# Exploring a minibinder for a lipocalin-like protein

The target is a lipocalin-like domain-containing protein from Bacteroidota, possibly one domain of a longer chain.

Target sequence: MKKITTYIILLFFVFSCNDDDINNDQFLGTWSLINYQCCKFSPEIFSPERINYTFFPNFSLDVQITGELGNESLVPIQENGIYSYSLELNKITIDGREYDYSFEEDLLILMDNPEADGPIIIFTKN

The binder is a helical miniprotein of 79 residues.

Starting sequence: HEEEEEELEEDIIKFIIKVVVSIKSIKKLLKELQKMSSGTKKGKRLKKQIKIIIKIHIKIIIKMYLHILEKIIKILKKQ

Computed backbone of the complex, before any changes:
């Protein structure tokens, strides 16, 4: 009886071996804003290619906005430049603001309490 | 007691507003789907992405609805 319990415990240890670091591999590259919804009155914006976030391995983020911003409240960062980001389990902090993140296919989805008037921000991978 | 009912009313109002905003967004996304040619590789990818985006917005609406239902059930159980 104790031998069977020991084997089960050992099997579980084998399967739990690679969750000690939060890496940024999935973020790397350039992402274009494709959908945004914030607050009670923010219109949805579907305008790919105009707002690009590029995530680098050193945890820097290059924001490039091409053309005119119609709504200045579209994204976490609204001015061109180099910013920092950090990762926690299922959370990304961009320039001091925290979002829940998830990936679905080639989409990056950021949310900050959308049930309580927080934003939903969706990027597509270039 | 009365604070719980006022909180529920505010949550219901927020839910109605969220549904209206989300329906407007979904209608725009559905119009984009109608415009797209499905014969290109880019068109097929974008259609799939729009469907996922619509699903995400619907999931949030359902989550808010379930939260309201949970509050209603709690109030009814106290009475």
């Amino acid at each position: 009886m104790k031998k069977i319990t020991t084997y089960i415990i050992l099997l579980f240890f084998v399967f739990s071996c690679n969750d000690d670091d939060i890496n940024n591999d999935q973020f790397l590259g350039t992402w274009s804003l494709i959908n945004y919804q914030c607050c009670k009155f923010s219109p949805e914006i579907f305008s790919p290619e105009r707002i690009n976030y590029t995530f680098f391995p050193n945890f820097s983020l290059d924001v490039q906005i091409t053309g005119e911003l119609g709504n200045e409240s579209l994204v976490p960062i609204q001015e061109n430049g180099i910013y920092s980001y950090s990762l926690e389990l299922n959370k990304i902090t961009i320039d001091g603001r925290e979002y829940d993140y998830s990936f679905e296919e080639d989409l990056l989805i950021l949310m900050d309490n959308p049930e309580a008037d927080g934003p939903i921000i969706i990027f597509t991978k270039n | 007691h009365e604070e719980e009912e006022e909180e529920l009313e505010e949550d219901i109002i927020k839910f109605i507003i969220k549904v209206v905003v989300s329906i407007k967004s979904i209608k725009k996304l559905l119009k984009e789907l109608q415009k797209m040619s499905s014969g290109t590789k880019k068109g097929k990818r974008l259609k799939k992405q729009i469907k996922i985006i619509i699903k995400i917005h619907i999931k949030i609406i359902i989550k808010m609805y379930l939260h309201i239902l949970e509050k209603i059930i709690k109030i009814l159980k106290k009475q």

The site spans target strands bearing Gln37, Leu107, Ile109, Ile120 and Ile122, and loops containing Pro43, Asp106 and Glu115. All structures and binding effects here are computed, and none has been tested experimentally. Each mutant is built from and compared with the current lead, initially the starting design.

## 1. p.Ile52Trp + p.Ile53Leu

Claim: this mutant binds better than the current lead. Agree or disagree? Disagree; predicted binding is far worse. In helix 2, Ile52 lies against target Glu104, Glu105 and Leu107, and Ile53 against target Ile34, Asn35 and Ile122. The mutant has no reliable placement, perhaps because these sites are sensitive to shape.

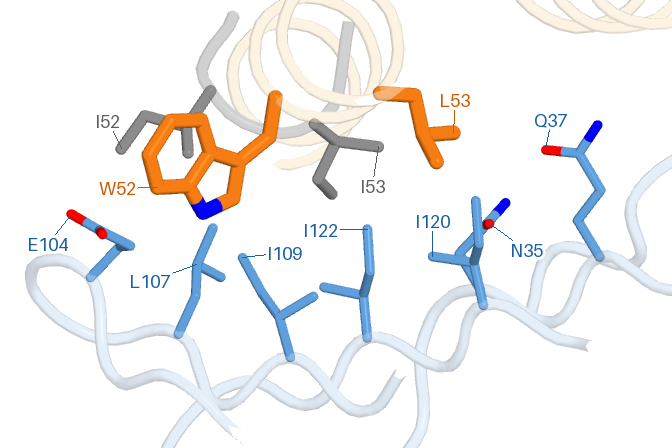
Changes p.Ile52Trp + p.Ile53Leu near target Leu107 and Ile122, with old side chains gray, new ones orange and target residues blue. Dashes in these pictures mark polar contacts in a single prediction; the text follows the consensus of the predictions, so the two can differ.

## 2. p.Ser25Arg + p.Gln49Ser + p.Ile53Tyr

Might this mutant bind more poorly? Yes, much poorer binding is expected. Ser25 in helix 1 only grazes target Gln37, while Gln49 in helix 2 hydrogen-bonds to target Asp106 and Thr124. Serine may fall short of those partners, and tyrosine may crowd Ile53's site, but no dependable pose emerges.

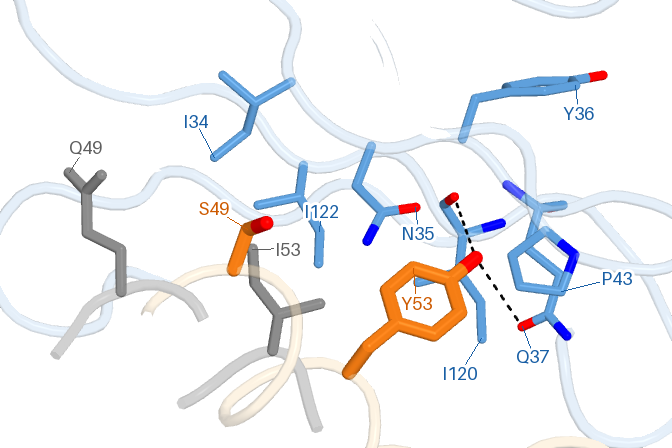
Changes p.Gln49Ser + p.Ile53Tyr near target Ile34, Asn35 and Ile122.

## 3. p.Ile17Leu + p.Arg45Thr + p.Leu46Gln

Do these changes make the association less stable? Yes, far less stable in the prediction. Ile17 touches target Lys40, and Leu46 skims target Ile34. Arg45, in helix 2, forms a salt bridge with target Asp106 and hydrogen-bonds to target Thr124 and the Lys125 backbone. Short, neutral threonine is unlikely to replace that network, though the mutant's pose is unresolved.

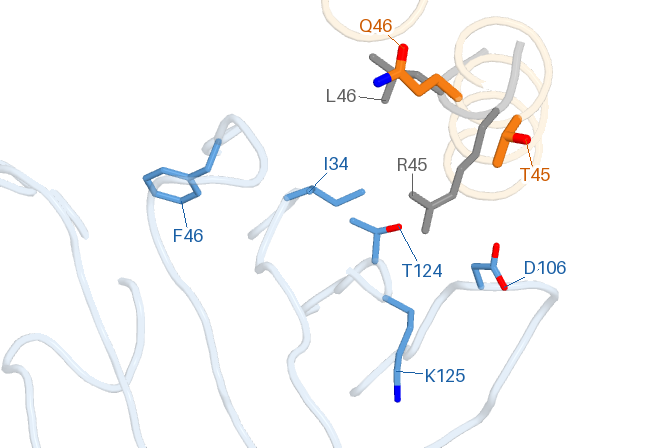
Changes p.Arg45Thr + p.Leu46Gln near target Ile34, Asp106 and Thr124.

## 4. p.Lys28Leu + p.Lys48Pro + p.Ile60Ala

Claim: this mutant is the better binder. Agree or disagree? Disagree; it is predicted to bind worse. Position 28 trades a glancing touch on target Pro43 for packing on Glu44. In helix 2, proline removes Lys48's salt bridge with target Glu105 and may distort the backbone, while alanine gives up Ile60's packing on target Met111 and Pro114.

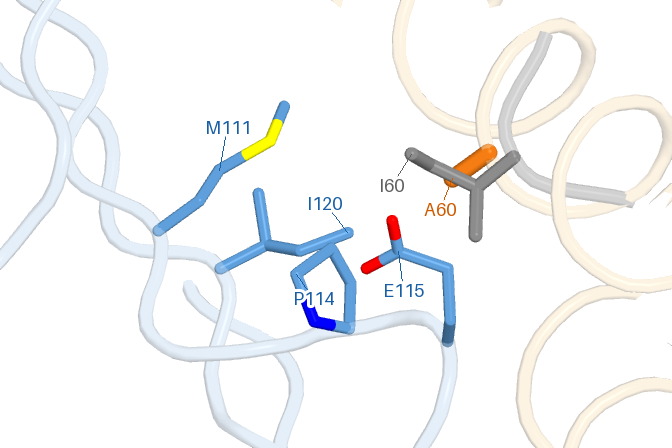
Change p.Ile60Ala near target Met111, Pro114 and Ile120.

## 5. p.Lys18Phe + p.Ser25Leu + p.His67Arg

Should poorer binding be expected here? No; predicted binding improves, and this mutant becomes the current lead. Two marginal helix 1 positions now engage: Phe18 rests on target Ile120, and Leu25 on target Asn35, Pro43 and Ile45. Position 67 has no lasting contact before or after. Burying more nonpolar surface plausibly helps, though no change is tested alone.

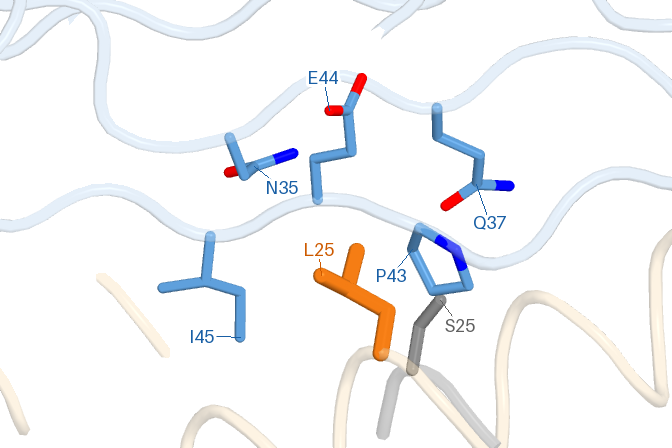
Change p.Ser25Leu near target Asn35, Pro43 and Ile45.

## 6. p.Phe18Val + p.Leu29Ile + p.Arg45Met

Does this combination destabilize the association? Yes, severely, by prediction. Valine shortens the side chain covering target Ile120, isoleucine reshapes Leu29's contact with target Ile45, and methionine removes the charge facing target Asp106. Any could contribute, and there is no trustworthy pose to inspect.

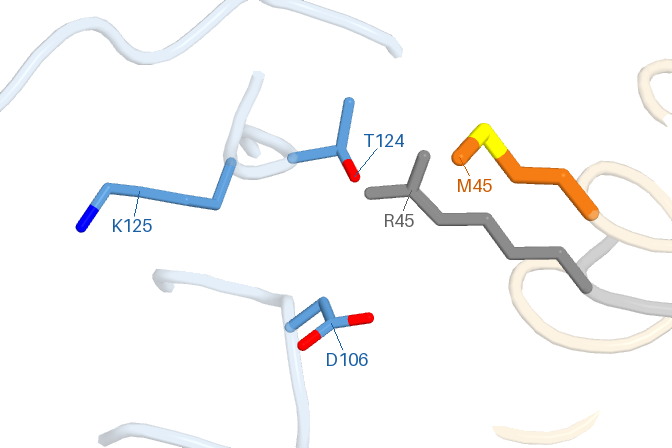
Change p.Arg45Met near target Asp106, Thr124 and Lys125.

## 7. p.Lys55Met

Claim: this mutant outperforms the current lead. Agree or disagree? Disagree; modelled binding is far worse. Lys55 in helix 2 only brushes target Glu104, and methionine makes no persistent contact. Losing positive charge near an acidic surface may matter, but the contacts do not explain so large a drop.

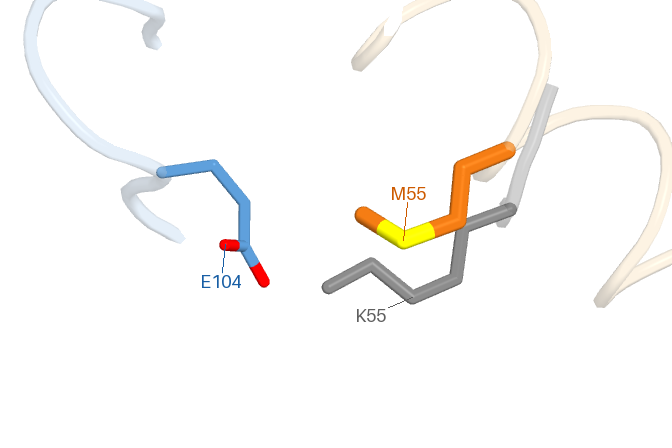
Change p.Lys55Met near target Glu104.

## 8. p.Phe18Leu

Might this mutant bind more weakly? Yes, much weaker binding is expected. Leucine loses the ring's packing on target Ile120 and only grazes target Gln37, Pro114 and Glu115. Binder Leu25 also leaves target Asn35 and Ile45. This single change suggests that position 18 needs phenylalanine's reach or flat shape, beyond hydrophobicity alone.

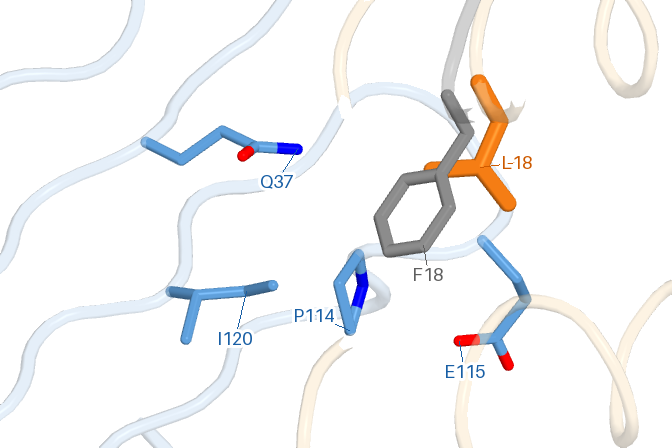
Change p.Phe18Leu near target Gln37, Pro114 and Ile120.

## 9. p.Lys28Phe + p.Arg45Trp

Does this pair loosen the association? Yes, predicted stability falls sharply. Lys28 hydrogen-bonds to the backbone of target Pro43, which phenylalanine's ring cannot do, and tryptophan cannot form Arg45's salt bridge with target Asp106. The mutant's position is too uncertain to assign blame.

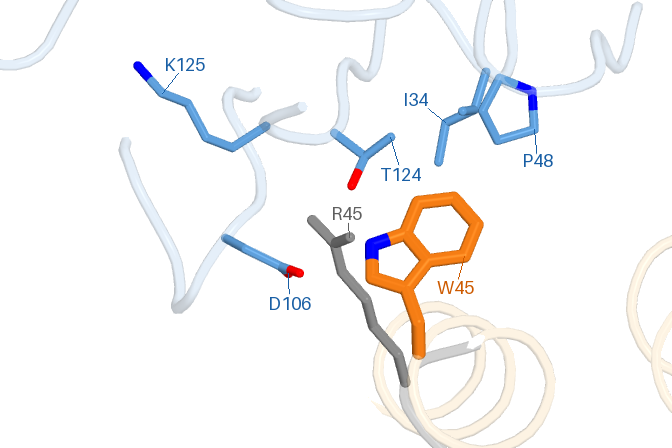
Change p.Arg45Trp, overlaid on the earlier design's pose, near target Asp106 and Thr124.

## 10. p.Val21Thr

Claim: this mutant binds better. Agree or disagree? Disagree; the prediction is about equal, and the current lead stays. Val21 in helix 1 nestles against target Gln37, Lys40 and Pro43. Similarly sized threonine instead hydrogen-bonds to Gln37, while binder Lys48 loses its bridge to target Glu105. Gains and losses may cancel.

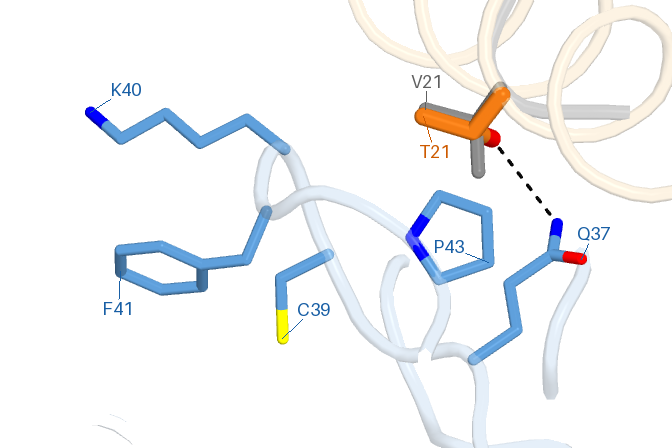
Change p.Val21Thr near target Gln37, Lys40 and Pro43.

## 11. p.Gln49His

Might this mutant be a poorer binder? No; it is expected to bind better and becomes the current lead. Histidine keeps glutamine's hydrogen bond to target Asp106 and contact with Leu107, drops the bond to Thr124, and adds packing on Asp106. A compact ring that both donates a hydrogen bond and packs seems to suit this spot.

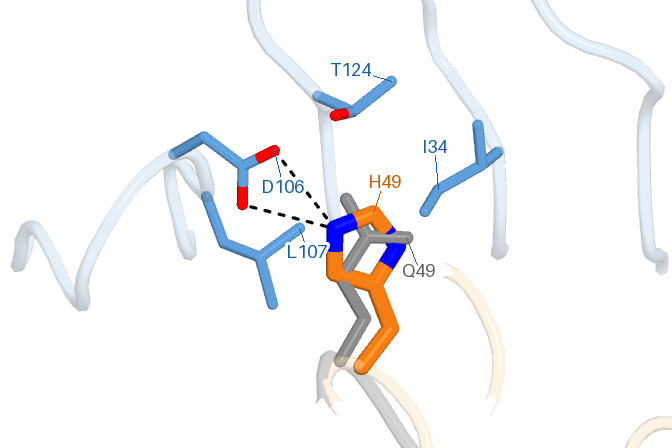
Change p.Gln49His near target Asp106, Leu107 and Thr124.

## 12. p.Leu25Glu + p.Leu29Met + p.Ile52Met

Do these changes weaken the association? Yes, greatly, in the model. Glu25 hydrogen-bonds to target Asn35 but gives up leucine's packing on Pro43 and Ile45. Met29 also loses target Ile45, while Met52 keeps isoleucine's partners. Uncovering the hydrophobic patch beneath helix 1 is a likely cause.

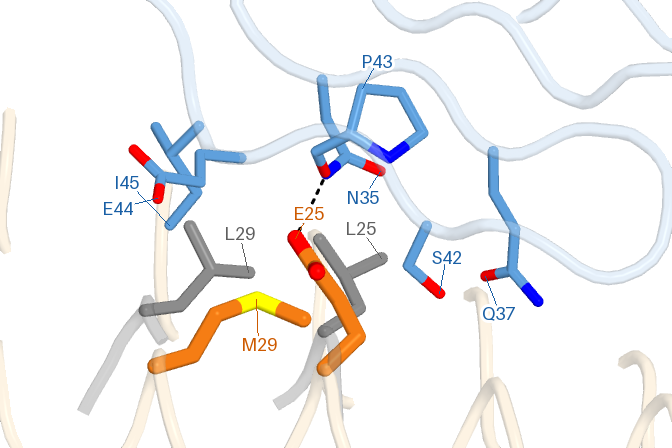
Changes p.Leu25Glu + p.Leu29Met near target Asn35, Pro43 and Ile45.

## 13. p.Arg45His + p.Lys63Phe

Claim: this mutant beats the current lead. Agree or disagree? Disagree; computed binding is far worse. Both changes remove helix 2 cations that form salt bridges, Arg45 with target Asp106 and Lys63 with target Glu115. Histidine is shorter and mostly neutral, and phenylalanine is nonpolar, which may explain why no convincing pose appears.

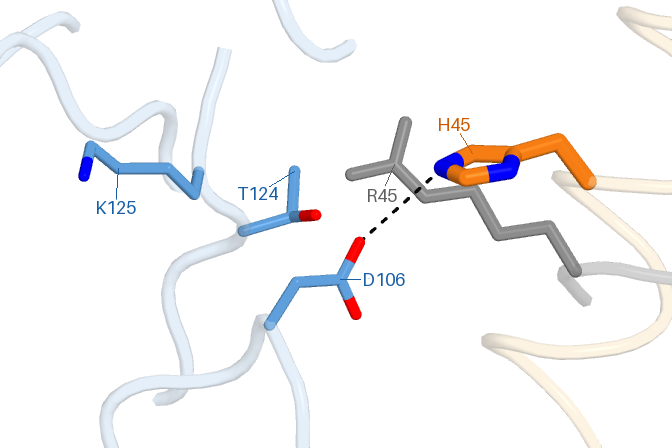
Change p.Arg45His near target Asp106, Thr124 and Lys125.

## 14. p.Lys28Arg + p.Ile53Glu

Is poorer binding likely here? Yes, far poorer binding is predicted. Arginine preserves the charge of Lys28, which hydrogen-bonds to target Ser42 and Pro43. Glutamate puts a charge where Ile53 meets hydrophobic target Ile122, making it the likelier problem, although the complex cannot be modelled reliably.

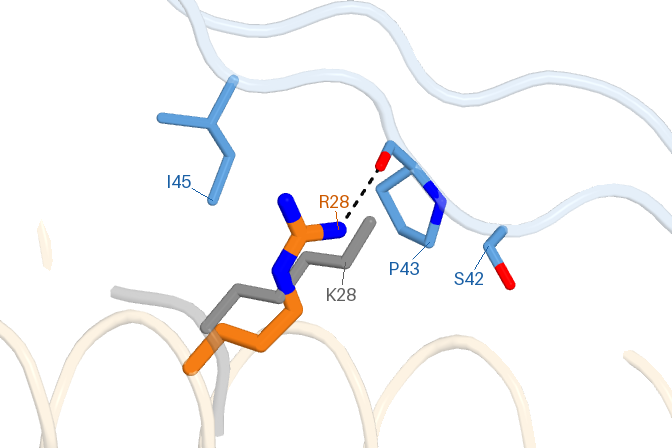
Change p.Lys28Arg near target Ser42, Pro43 and Ile45.

## 15. p.Lys28Phe + p.Ile56Arg + p.Arg67Ile

Does this combination make the complex less stable? Yes, a large loss is predicted. It removes Lys28's hydrogen-bonding group and the salt bridge Arg67 now makes with target Glu115. It also charges position 56, where isoleucine covers nonpolar target Ile109. With the pose in doubt, each remains a possible cause.

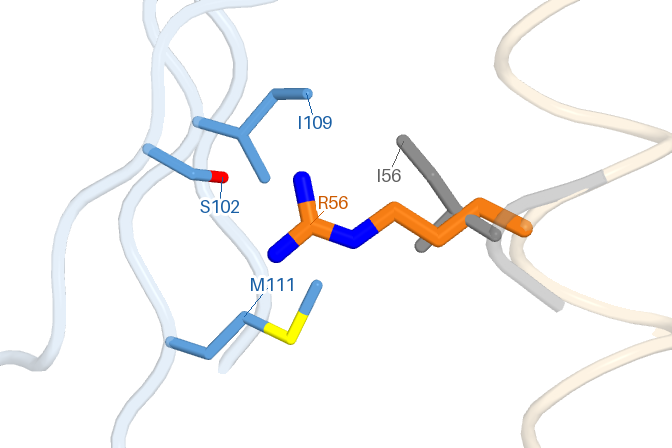
Change p.Ile56Arg, overlaid on the earlier design's pose, near target Ile109 and Met111.

## 16. p.His49Lys + p.Arg67His

Claim: this mutant is the stronger binder. Agree or disagree? Disagree; it is expected to be much weaker. Flexible lysine may not reproduce His49's fit against target Asp106 and Leu107, despite its attractive charge, and histidine probably forfeits Arg67's bridge to target Glu115. No credible pose is available to check either idea.

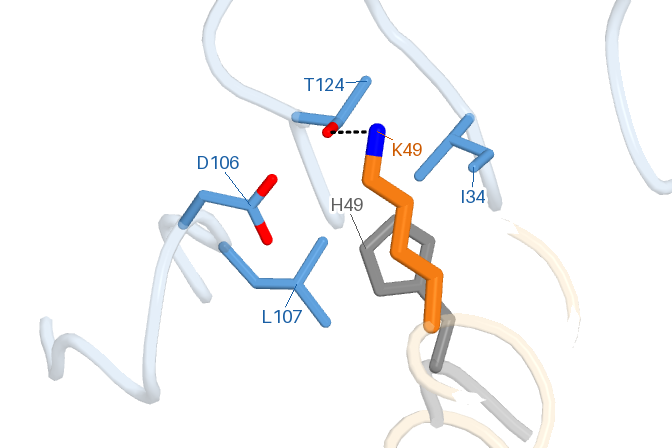
Change p.His49Lys near target Asp106 and Leu107.

## 17. p.Lys28Met + p.His57Asn

Might this mutant bind more poorly? No; better binding is predicted, making it the current lead. Met28 trades lysine's hydrogen bonds for packing on target Pro43 while retaining Ile45. Asn57 in helix 2 keeps histidine's hydrogen bond to target Gln37. Binder Ser22 and Lys24 gain bonds to target Gln37 and Ser42, respectively. Helix 1 may sit more snugly, but neither change can be credited alone.

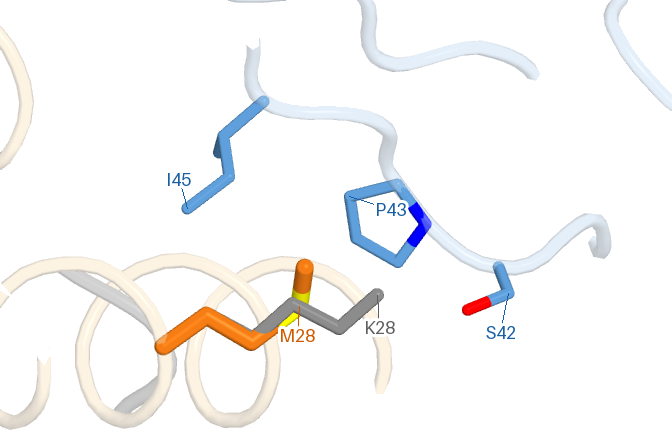
Change p.Lys28Met near target Ser42, Pro43 and Ile45.

## 18. p.Val21Asn

Does this change destabilize the association? No, predicted stability is about the same, and the current lead stays. Asparagine keeps valine's contact with target Pro43 and exchanges packing on Gln37 and Lys40 for a hydrogen bond to the Phe41 backbone. As with threonine, a polar contact appears to compensate.

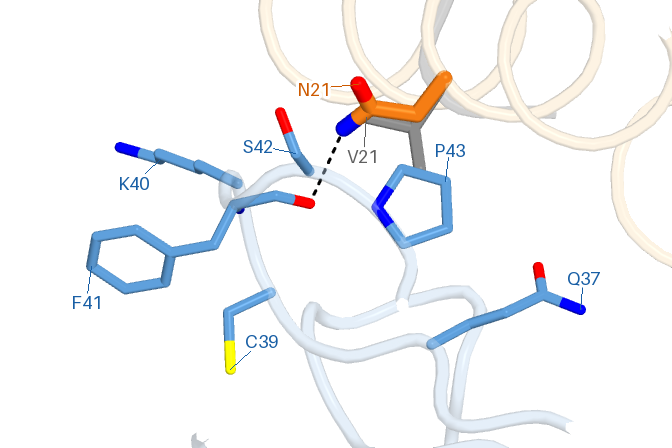
Change p.Val21Asn near target Gln37, Phe41 and Pro43.

## What the target wants

The best design is mutant 17, carrying p.Lys18Phe + p.Ser25Leu + p.Lys28Met + p.Gln49His + p.His57Asn + p.His67Arg. It has a confidently modelled interface and far better predicted binding than the start.

Final sequence: HEEEEEELEEDIIKFIIFVVVSIKLIKMLLKELQKMSSGTKKGKRLKKHIKIIIKINIKIIIKMYLRILEKIIKILKKQ

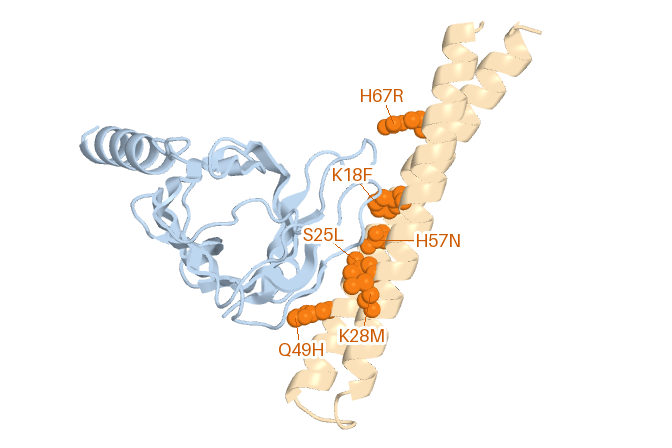
The final complex, with the target pale blue, the binder pale orange and side chains that differ from the start as orange spheres.

On helix 1, the predictions favor phenylalanine at 18 against target Ile120, and nonpolar side chains at 25, 28 and 29 over target Pro43 and Ile45. Position 21 accepts valine, threonine or asparagine.

On helix 2, they favor isoleucines at 52, 53, 56 and 60 along the target's hydrophobic strands, histidine at 49 beside target Asp106, and a hydrogen-bonding side chain at 57 for target Gln37. Binder Arg45, Lys48, Lys55 and Lys63 complement target Asp106, Glu105, Glu104 and Glu115, respectively.

The predictions argue against shrinking Phe18 or neutralizing Lys55, both tested singly. Evidence from combined changes also discourages replacing Arg45 or Ile53, charging the hydrophobic contacts, or putting proline in helix 2.